# Designing a nanobody against a DUF4304 protein

The target is the DUF4304 domain-containing protein from *Phytoactinopolyspora alkaliphila*.

Target sequence: MTDGIELVDEELARELIAQGYEKTGRHASKGFGDEVTCYSFMHVSVRVVRDRGQWFFEASPTNGVDWFDADLWHACLTNETPPVEPRASAAQAHLLTNDLADLTETAQEAPMATVERLRSLRRARSQQRIGLDVGEDNS

Starting nanobody: QVQLVESGGGLVQAGGSLRLSCAASGIILSDYSMAWYRQDPGKQRALVARIFRAGLTFYDDSVKGRFTISRDNAKNTVHLQMNSLKPEDTAVYYCNARNPVTFVEYWGQGTQVTVSS

Predicted starting complex, target first:
């Protein structure tokens, strides 16, 4: 990890504005970390969470009801399996920036199908993580 | 001079198949999200199927399992394979191209699909 995370965060913010998102707030949030910065465009929301030096990048196709991380979004948009281990924060920020136009279009055009696919991918990733942790028949 | 030219519409009996084609000129389709919409009299156009630039596809629930959207980058075309057609699939179908970065959008003139009982 380098000093580049703040530059990547700034690049994401510029791309959000360029695509019509409005910054809707910055606030402390119980359960999410020290600071949350939110952006919205119609019923699509993006949040950047900063928690004691760690960064999380998420988007919601449902106006902040359901949130999914950048790895899940990338897998959804490319019809791939998300990685079992999270990508580094800077890589997640780059993915979200590069995916933003397609993410926004997908969420606006087909919000319920998008949510269902993202939920399915999240369930599959969770099952993969559980299988690795339990060490059942693999031992 | 961007043109989207649809073909493959027509009259077909219920249970039959049609393959709609949309040929694009003046743009490179890989830069665009491509879709088929339908329009019933007195209603707004409704999304039937979309193939996003990154390859993800979405279908309206009423056509899942029956319709398949695809693109052929070499021919700069998009297709809608319509199987197991029903009378309620009768509508004017439009090809749509949208660049999600610039919001530039193009429409074809529409092609009639009529499914008889």
């Amino acid at each position: 990890m380098t000093d580049g995370i703040e530059l990547v965060d700034e690049e994401l913010a510029r791309e959000l504005i360029a695509q019509g998102y409005e910054k809707t707030g910055r606030h402390a949030s119980k359960g999410f970390g020290d600071e949350v910065t939110c952006y919205s465009f119609m019923h699509v929301s993006v949040r950047v969470v900063r928690d004691r030096g760690q960064w999380f990048f998420e988007a919601s196709p449902t106006n902040g009801v359901d949130w999914f991380d950048a790895d899940l979004w990338h897998a959804c948009l490319t019809n791939e399996t998300p990685p079992v281990e999270p990508r580094a924060s800077a890589a997640q920020a780059h993915l979200l920036t590069n995916d933003l136009a397609d993410l926004t279009e997908t969420a606006q055009e087909a919000p319920m199908a998008t949510v269902e696919r993202l939920r399915s991918l999240r369930r599959a990733r969770s099952q993969q993580r559980i299988g690795l942790d339990v060490g059942e028949d693999n031992s | 001079q961007v043109q989207l030219v649809e073909s493959g519409g027509g009259l077909v009996q219920a249970g039959g198949s049609l393959r709609l084609s949309c040929a694009a000129s003046g743009i490179i389709l890989s830069d665009y999200s491509m879709a088929w919409y339908r329009q019933d009299p007195g209603k707004q156009r409704a999304l039937v199927a979309r193939i996003f630039r990154a390859g993800l596809t979405f279908y309206d629930d009423s056509v899942k399992g029956r319709f398949t959207i695809s693109r052929d980058n070499a021919k700069n075309t998009v297709h809608l394979q319509m199987n197991s057609l029903k009378p309620e699939d009768t509508a004017v179908y439009y090809c749509n191209a949208r660049n999600p970065v610039t919001f530039v959008e193009y429409w074809g003139q529409g092609t009639q699909v009529t499914v008889s009982s």

All structures and binding changes here are computational predictions, not laboratory measurements.

## 1. L56→I and F58→Y

In the binder's CDR2 loop, L56 rests against target T106 and R117, and F58 against target A110. What happens with their close relatives, isoleucine and tyrosine?

The design scores far below the starting nanobody, which remains our template for further substitutions. No reliable pose emerges, so contacts cannot explain the drop.

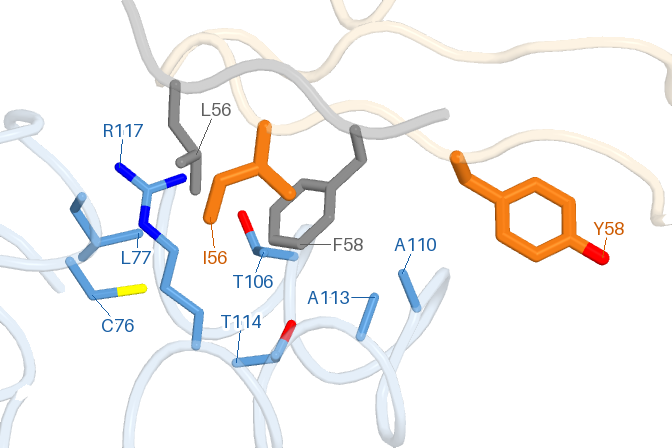
L56→I and F58→Y near target T106, A110 and R117, with old side chains gray, new ones orange and target residues blue. These views use one predicted model apiece and draw its polar contacts as dashes; a bond that most other predictions lack is treated as absent in the text.

## 2. S33→Y and F58→M

Binder S33, in CDR1, hydrogen-bonds to target E105. What if it becomes tyrosine while methionine replaces F58 beside target A110?

This pair comes out far behind in the prediction, with no dependable placement. Tyrosine may be too bulky for serine's spot, though methionine could also be responsible.

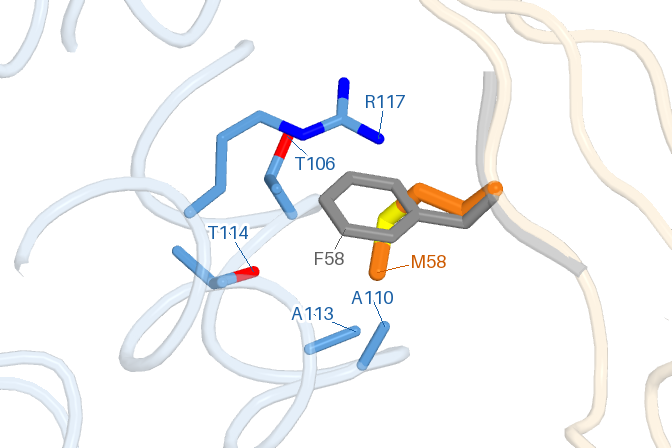
F58→M laid onto the earlier pose, near target T106 and A110.

## 3. R50→M and G55→Y

In CDR2, R50 forms salt bridges with target E105 and E109, while G55 has no steady partner. How do methionine and tyrosine fare in their places?

The design scores about level with the template, which stays. The binder docks differently: M50 meets target D51, R52 and F56, while Y55 lies against target D69, E85, P86 and R125 and hydrogen-bonds to D71, R125 and the P83 backbone. These contacts may offset the lost salt bridges.

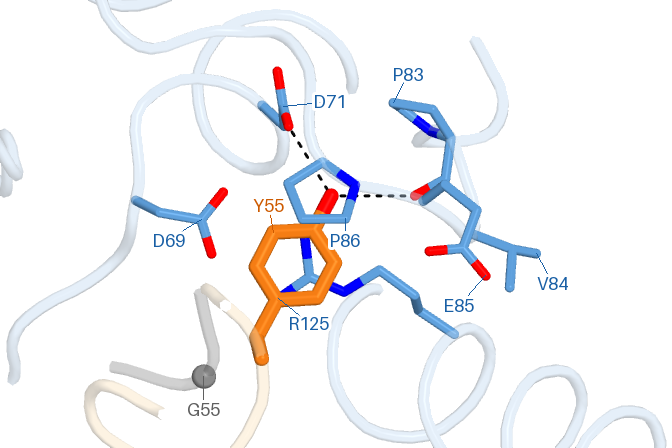
G55→Y near target D71, P83 and R125, with the old binder laid onto the new pose.

## 4. F52→S and F58→H

The CDR2 rings F52 and F58 cover target E105, T106 and A110. What follows from making them serine and histidine?

The result scores far below the template and cannot be placed with confidence. Losing nonpolar surface is a plausible cause, though neither substitution is tested alone.

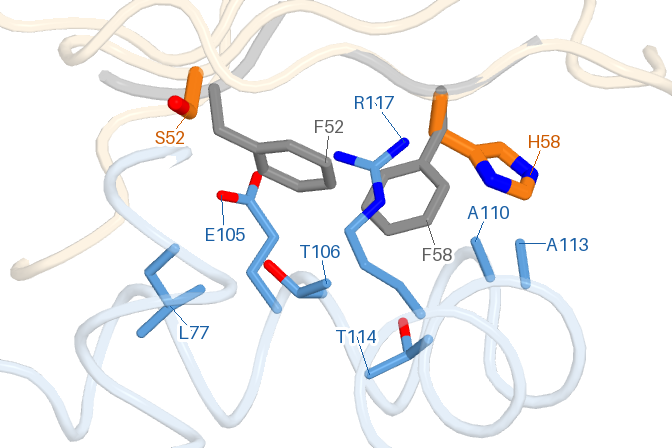
F52→S and F58→H laid onto the earlier pose, near target E105, T106 and A110.

## 5. F52→Y and F58→I

Take the same rings, F52 on target E105 and T106, and F58 on target A110. What about tyrosine and isoleucine?

This design comes out ahead in the prediction and becomes the template. Y52 keeps the old contacts and hydrogen-bonds to target E109, while I58 touches E109 and A110. Binder L56 also gains a backbone-to-backbone hydrogen bond with target L77. The pair probably helps by adding polar bonds while preserving nonpolar contact.

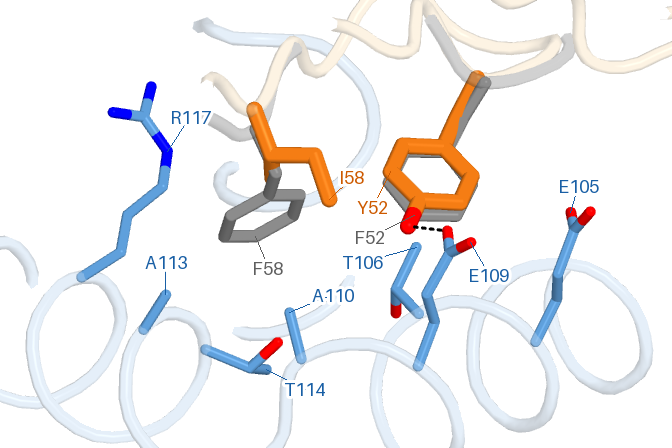
F52→Y and F58→I beside target E105, T106, E109 and A110.

## 6. R50→N and R53→H

In CDR2, R50 now pairs with target E109, and R53 with target D102. How does the binder respond to asparagine and histidine here?

It falls far behind the template in the prediction. In a different pose, N50 hydrogen-bonds to target D51 and H53 leans on target W67. The arginines' positive charges probably helped hold the binder on the acidic helix.

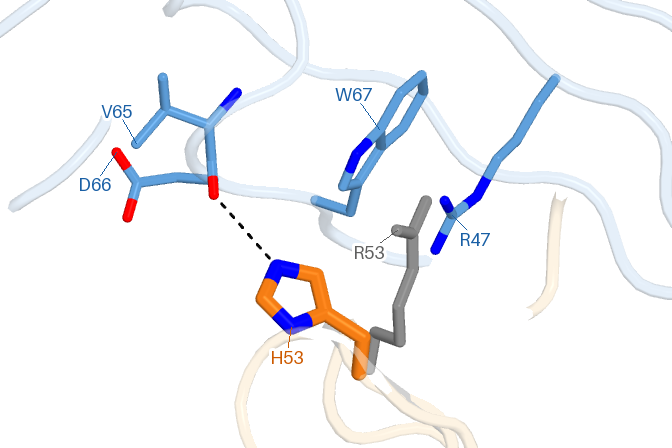
R53→H near target W67, with the old binder laid onto the new pose.

## 7. Y52→S and G55→Y

Binder Y52 contacts target E105, T106 and E109, while G55 only brushes target L77 and N79. Suppose position 52 becomes serine and 55 tyrosine: what then?

The design scores far below the template, without a trustworthy pose. Serine may give up useful packing, or the loop may need glycine's flexibility at this site.

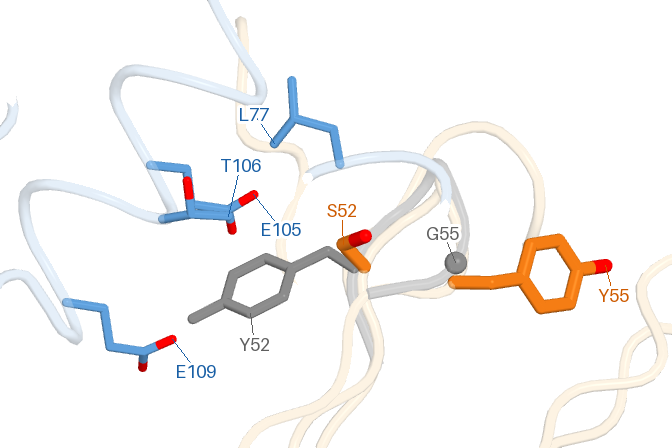
Y52→S and G55→Y laid onto the earlier pose, near target L77, E105 and E109.

## 8. L29→F and F103→R

Neither L29 in CDR1 nor F103 in CDR3 consistently touches the target. What do phenylalanine and arginine do in their places?

Together they score above the template, and both are carried forward. F29 still has no steady contact, but R103 hydrogen-bonds to the backbone of target Q19 and lies against target F41. Arginine's long reach and polar tip may extend the interface, although an indirect contribution from F29 remains possible.

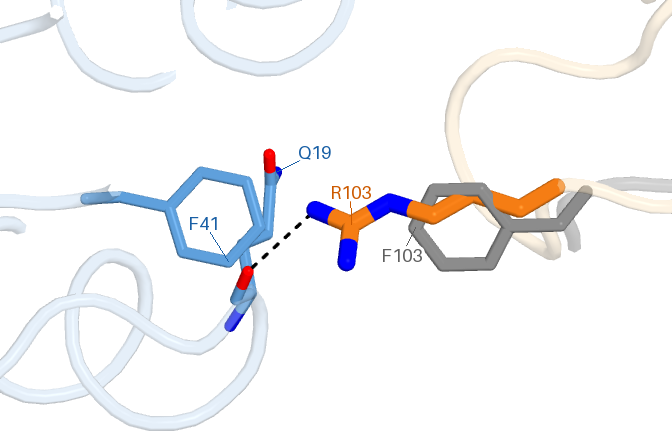
F103→R beside target Q19 and F41.

## 9. T57→S and R98→Y

T57 in CDR2 grazes target N79, and R98 in CDR3 forms salt bridges with target E105 and E109. Where do serine and tyrosine leave the design?

It comes out far behind the template in the prediction. The pose shifts: Y98 meets target L77, T78 and N79 and hydrogen-bonds to the C76 backbone, S57 has no steady partner, and binder R103 leaves target F41. Accommodating the ring may pull the binder out of position.

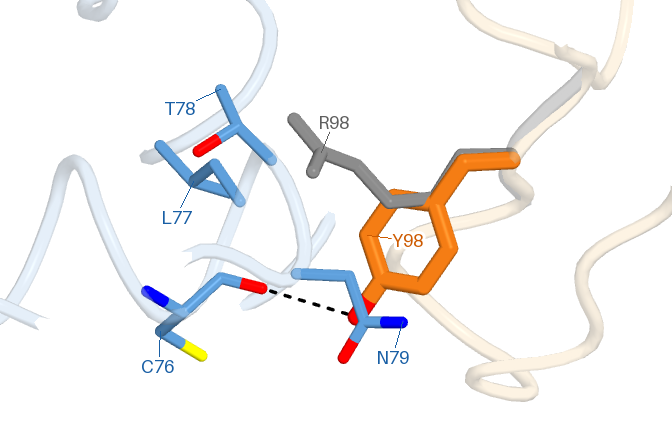
R98→Y near target C76 through N79, with the old binder laid onto the new pose.

## 10. R50→L and R103→K

Binder R50 pairs with target E109, while R103 reaches target Q19 and F41. What comes of leucine and lysine here?

The design scores far below the template and docks differently. L50 touches target R52, while K103 forms salt bridges with target D34 and D51. Lysine keeps the charge at 103, so the charge lost at 50 is the likelier cause.

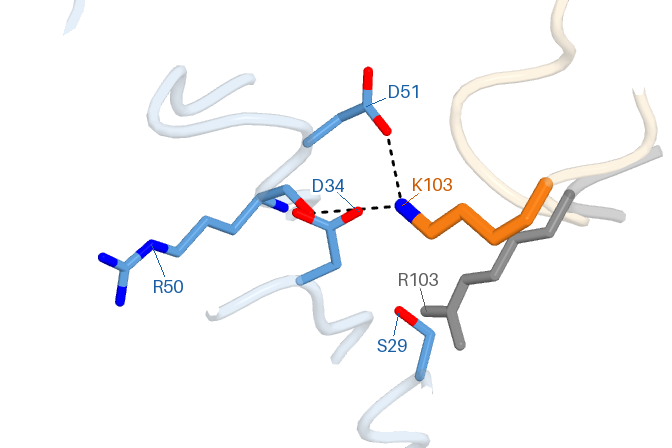
R103→K near target S29, D34, R50 and D51, with the old binder laid onto the new pose.

## 11. Y52→V and A54→K

In CDR2, Y52 covers target E105 and T106 and hydrogen-bonds to E109, while A54 sits against target L77 and T78. How do valine and lysine compare?

They come out ahead in the prediction, giving a new template. V52 makes only glancing contact. K54 keeps alanine's partners and adds salt bridges with target D99 and D102 and a hydrogen bond to the N98 backbone. Binder R50 regains its bridge to target E105, and I58 trades target E109 for T106. Better charge pairing plausibly outweighs the lost ring.

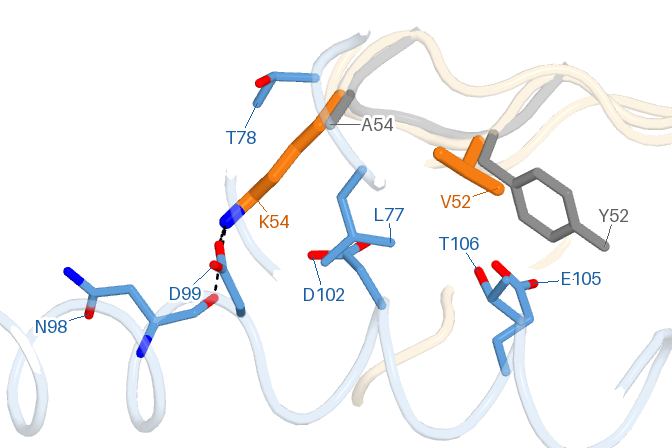
Y52→V and A54→K near target L77, N98, D99, D102 and E105.

## 12. P100→Y and R103→F

In CDR3, P100 rests on target A101 and E105, and R103 on target Q19 and F41. What if both become aromatic?

This design scores far below the template, and its placement is uncertain. Phenylalanine cannot supply arginine's hydrogen bond, and removing proline may loosen the loop.

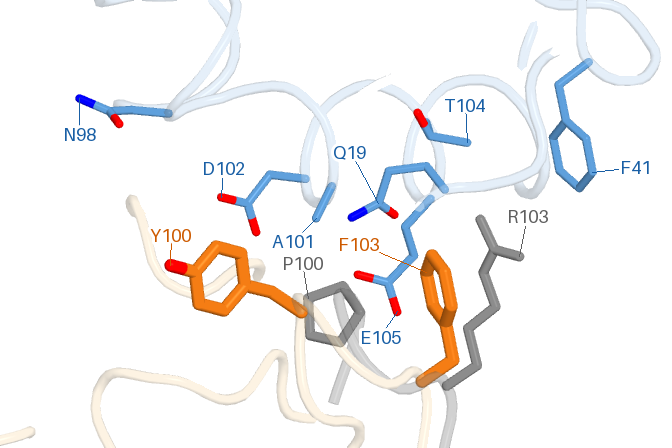
P100→Y and R103→F near target Q19, F41, A101 and E105.

## 13. I58→A and P100→M

Binder I58 touches target T106, and P100 touches target A101 and E105. What is the effect of alanine and methionine?

The prediction puts the pair far behind the template, with no reliable pose. Alanine may be too short to pack, and methionine lacks proline's rigidity. Either could matter.

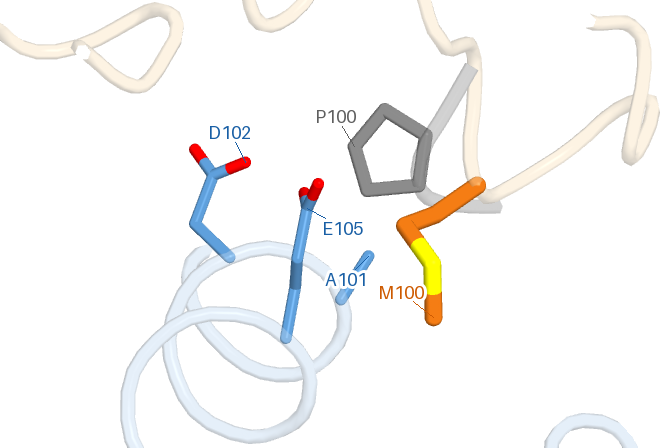
P100→M near target A101, D102 and E105.

## 14. R50→Y and V52→L

Binder R50 bridges target E105 and E109, while V52 skims target L77, E105 and T106. How do tyrosine and leucine perform?

They score far below the template. Y50 hydrogen-bonds to target E105 and L52 meets T106, but binder L47, K54 and I58 lose their packing against target E109, L77 and T106, respectively. A neutral hydrogen bond is probably a poor replacement for the salt bridges.

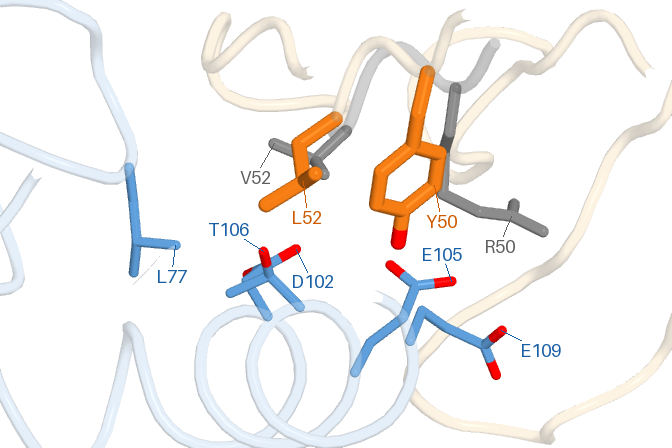
R50→Y and V52→L near target E105, T106 and E109.

## 15. R98→T and R103→K

Binder R98 now only grazes target E105, while R103 still contacts target Q19 and F41. What happens with threonine and lysine?

The design comes out about even in the prediction, and the template stays. T98 hardly reaches target E105, and K103 just brushes Q19. Apparently neither arginine is essential in this template.

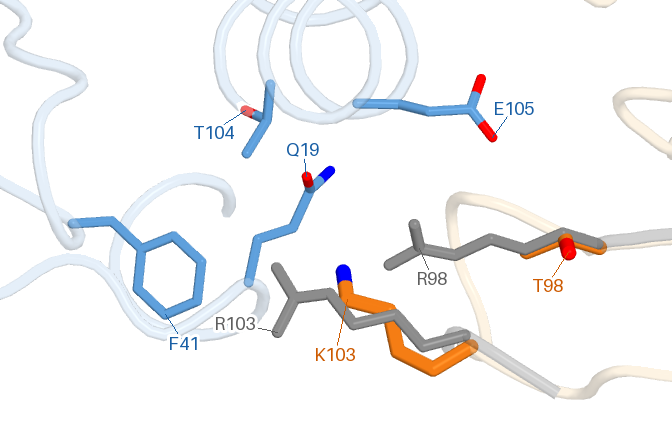
R98→T and R103→K near target Q19, F41 and E105.

## What the predictions favor

The best design is number 11, which carries L29→F, F52→V, A54→K, F58→I and F103→R. It scores far above the starting nanobody, with a confidently predicted interface.

Final sequence: QVQLVESGGGLVQAGGSLRLSCAASGIIFSDYSMAWYRQDPGKQRALVARIVRKGLTIYDDSVKGRFTISRDNAKNTVHLQMNSLKPEDTAVYYCNARNPVTRVEYWGQGTQVTVSS

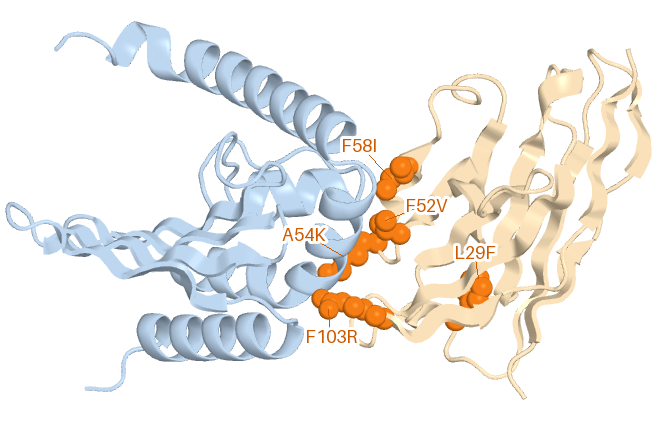
The final complex, with the target pale blue, the binder pale orange and side chains that differ from the start as orange spheres.

The predictions favor long, positive side chains facing the target's acidic helix: binder R50 against E105 and E109, R53 against D102, and K54 against D99 and D102. Small, polar binder S33 adds a hydrogen bond to target E105.

Around these charges, they favor nonpolar packing from binder L47, L56, I58 and P100, with backbone hydrogen bonds from G55 and L56 to target N79 and L77. Binder position 52 can do without a ring, and 103 accepts arginine or, alongside T98, lysine.

They argue against removing the charge at binder position 50, which always moves the binder or scores far lower. Designs that replace P100, put serine at 52, or put tyrosine at 33 or 98 also fall far behind. Because substitutions come in pairs, each of these single-position preferences remains an inference.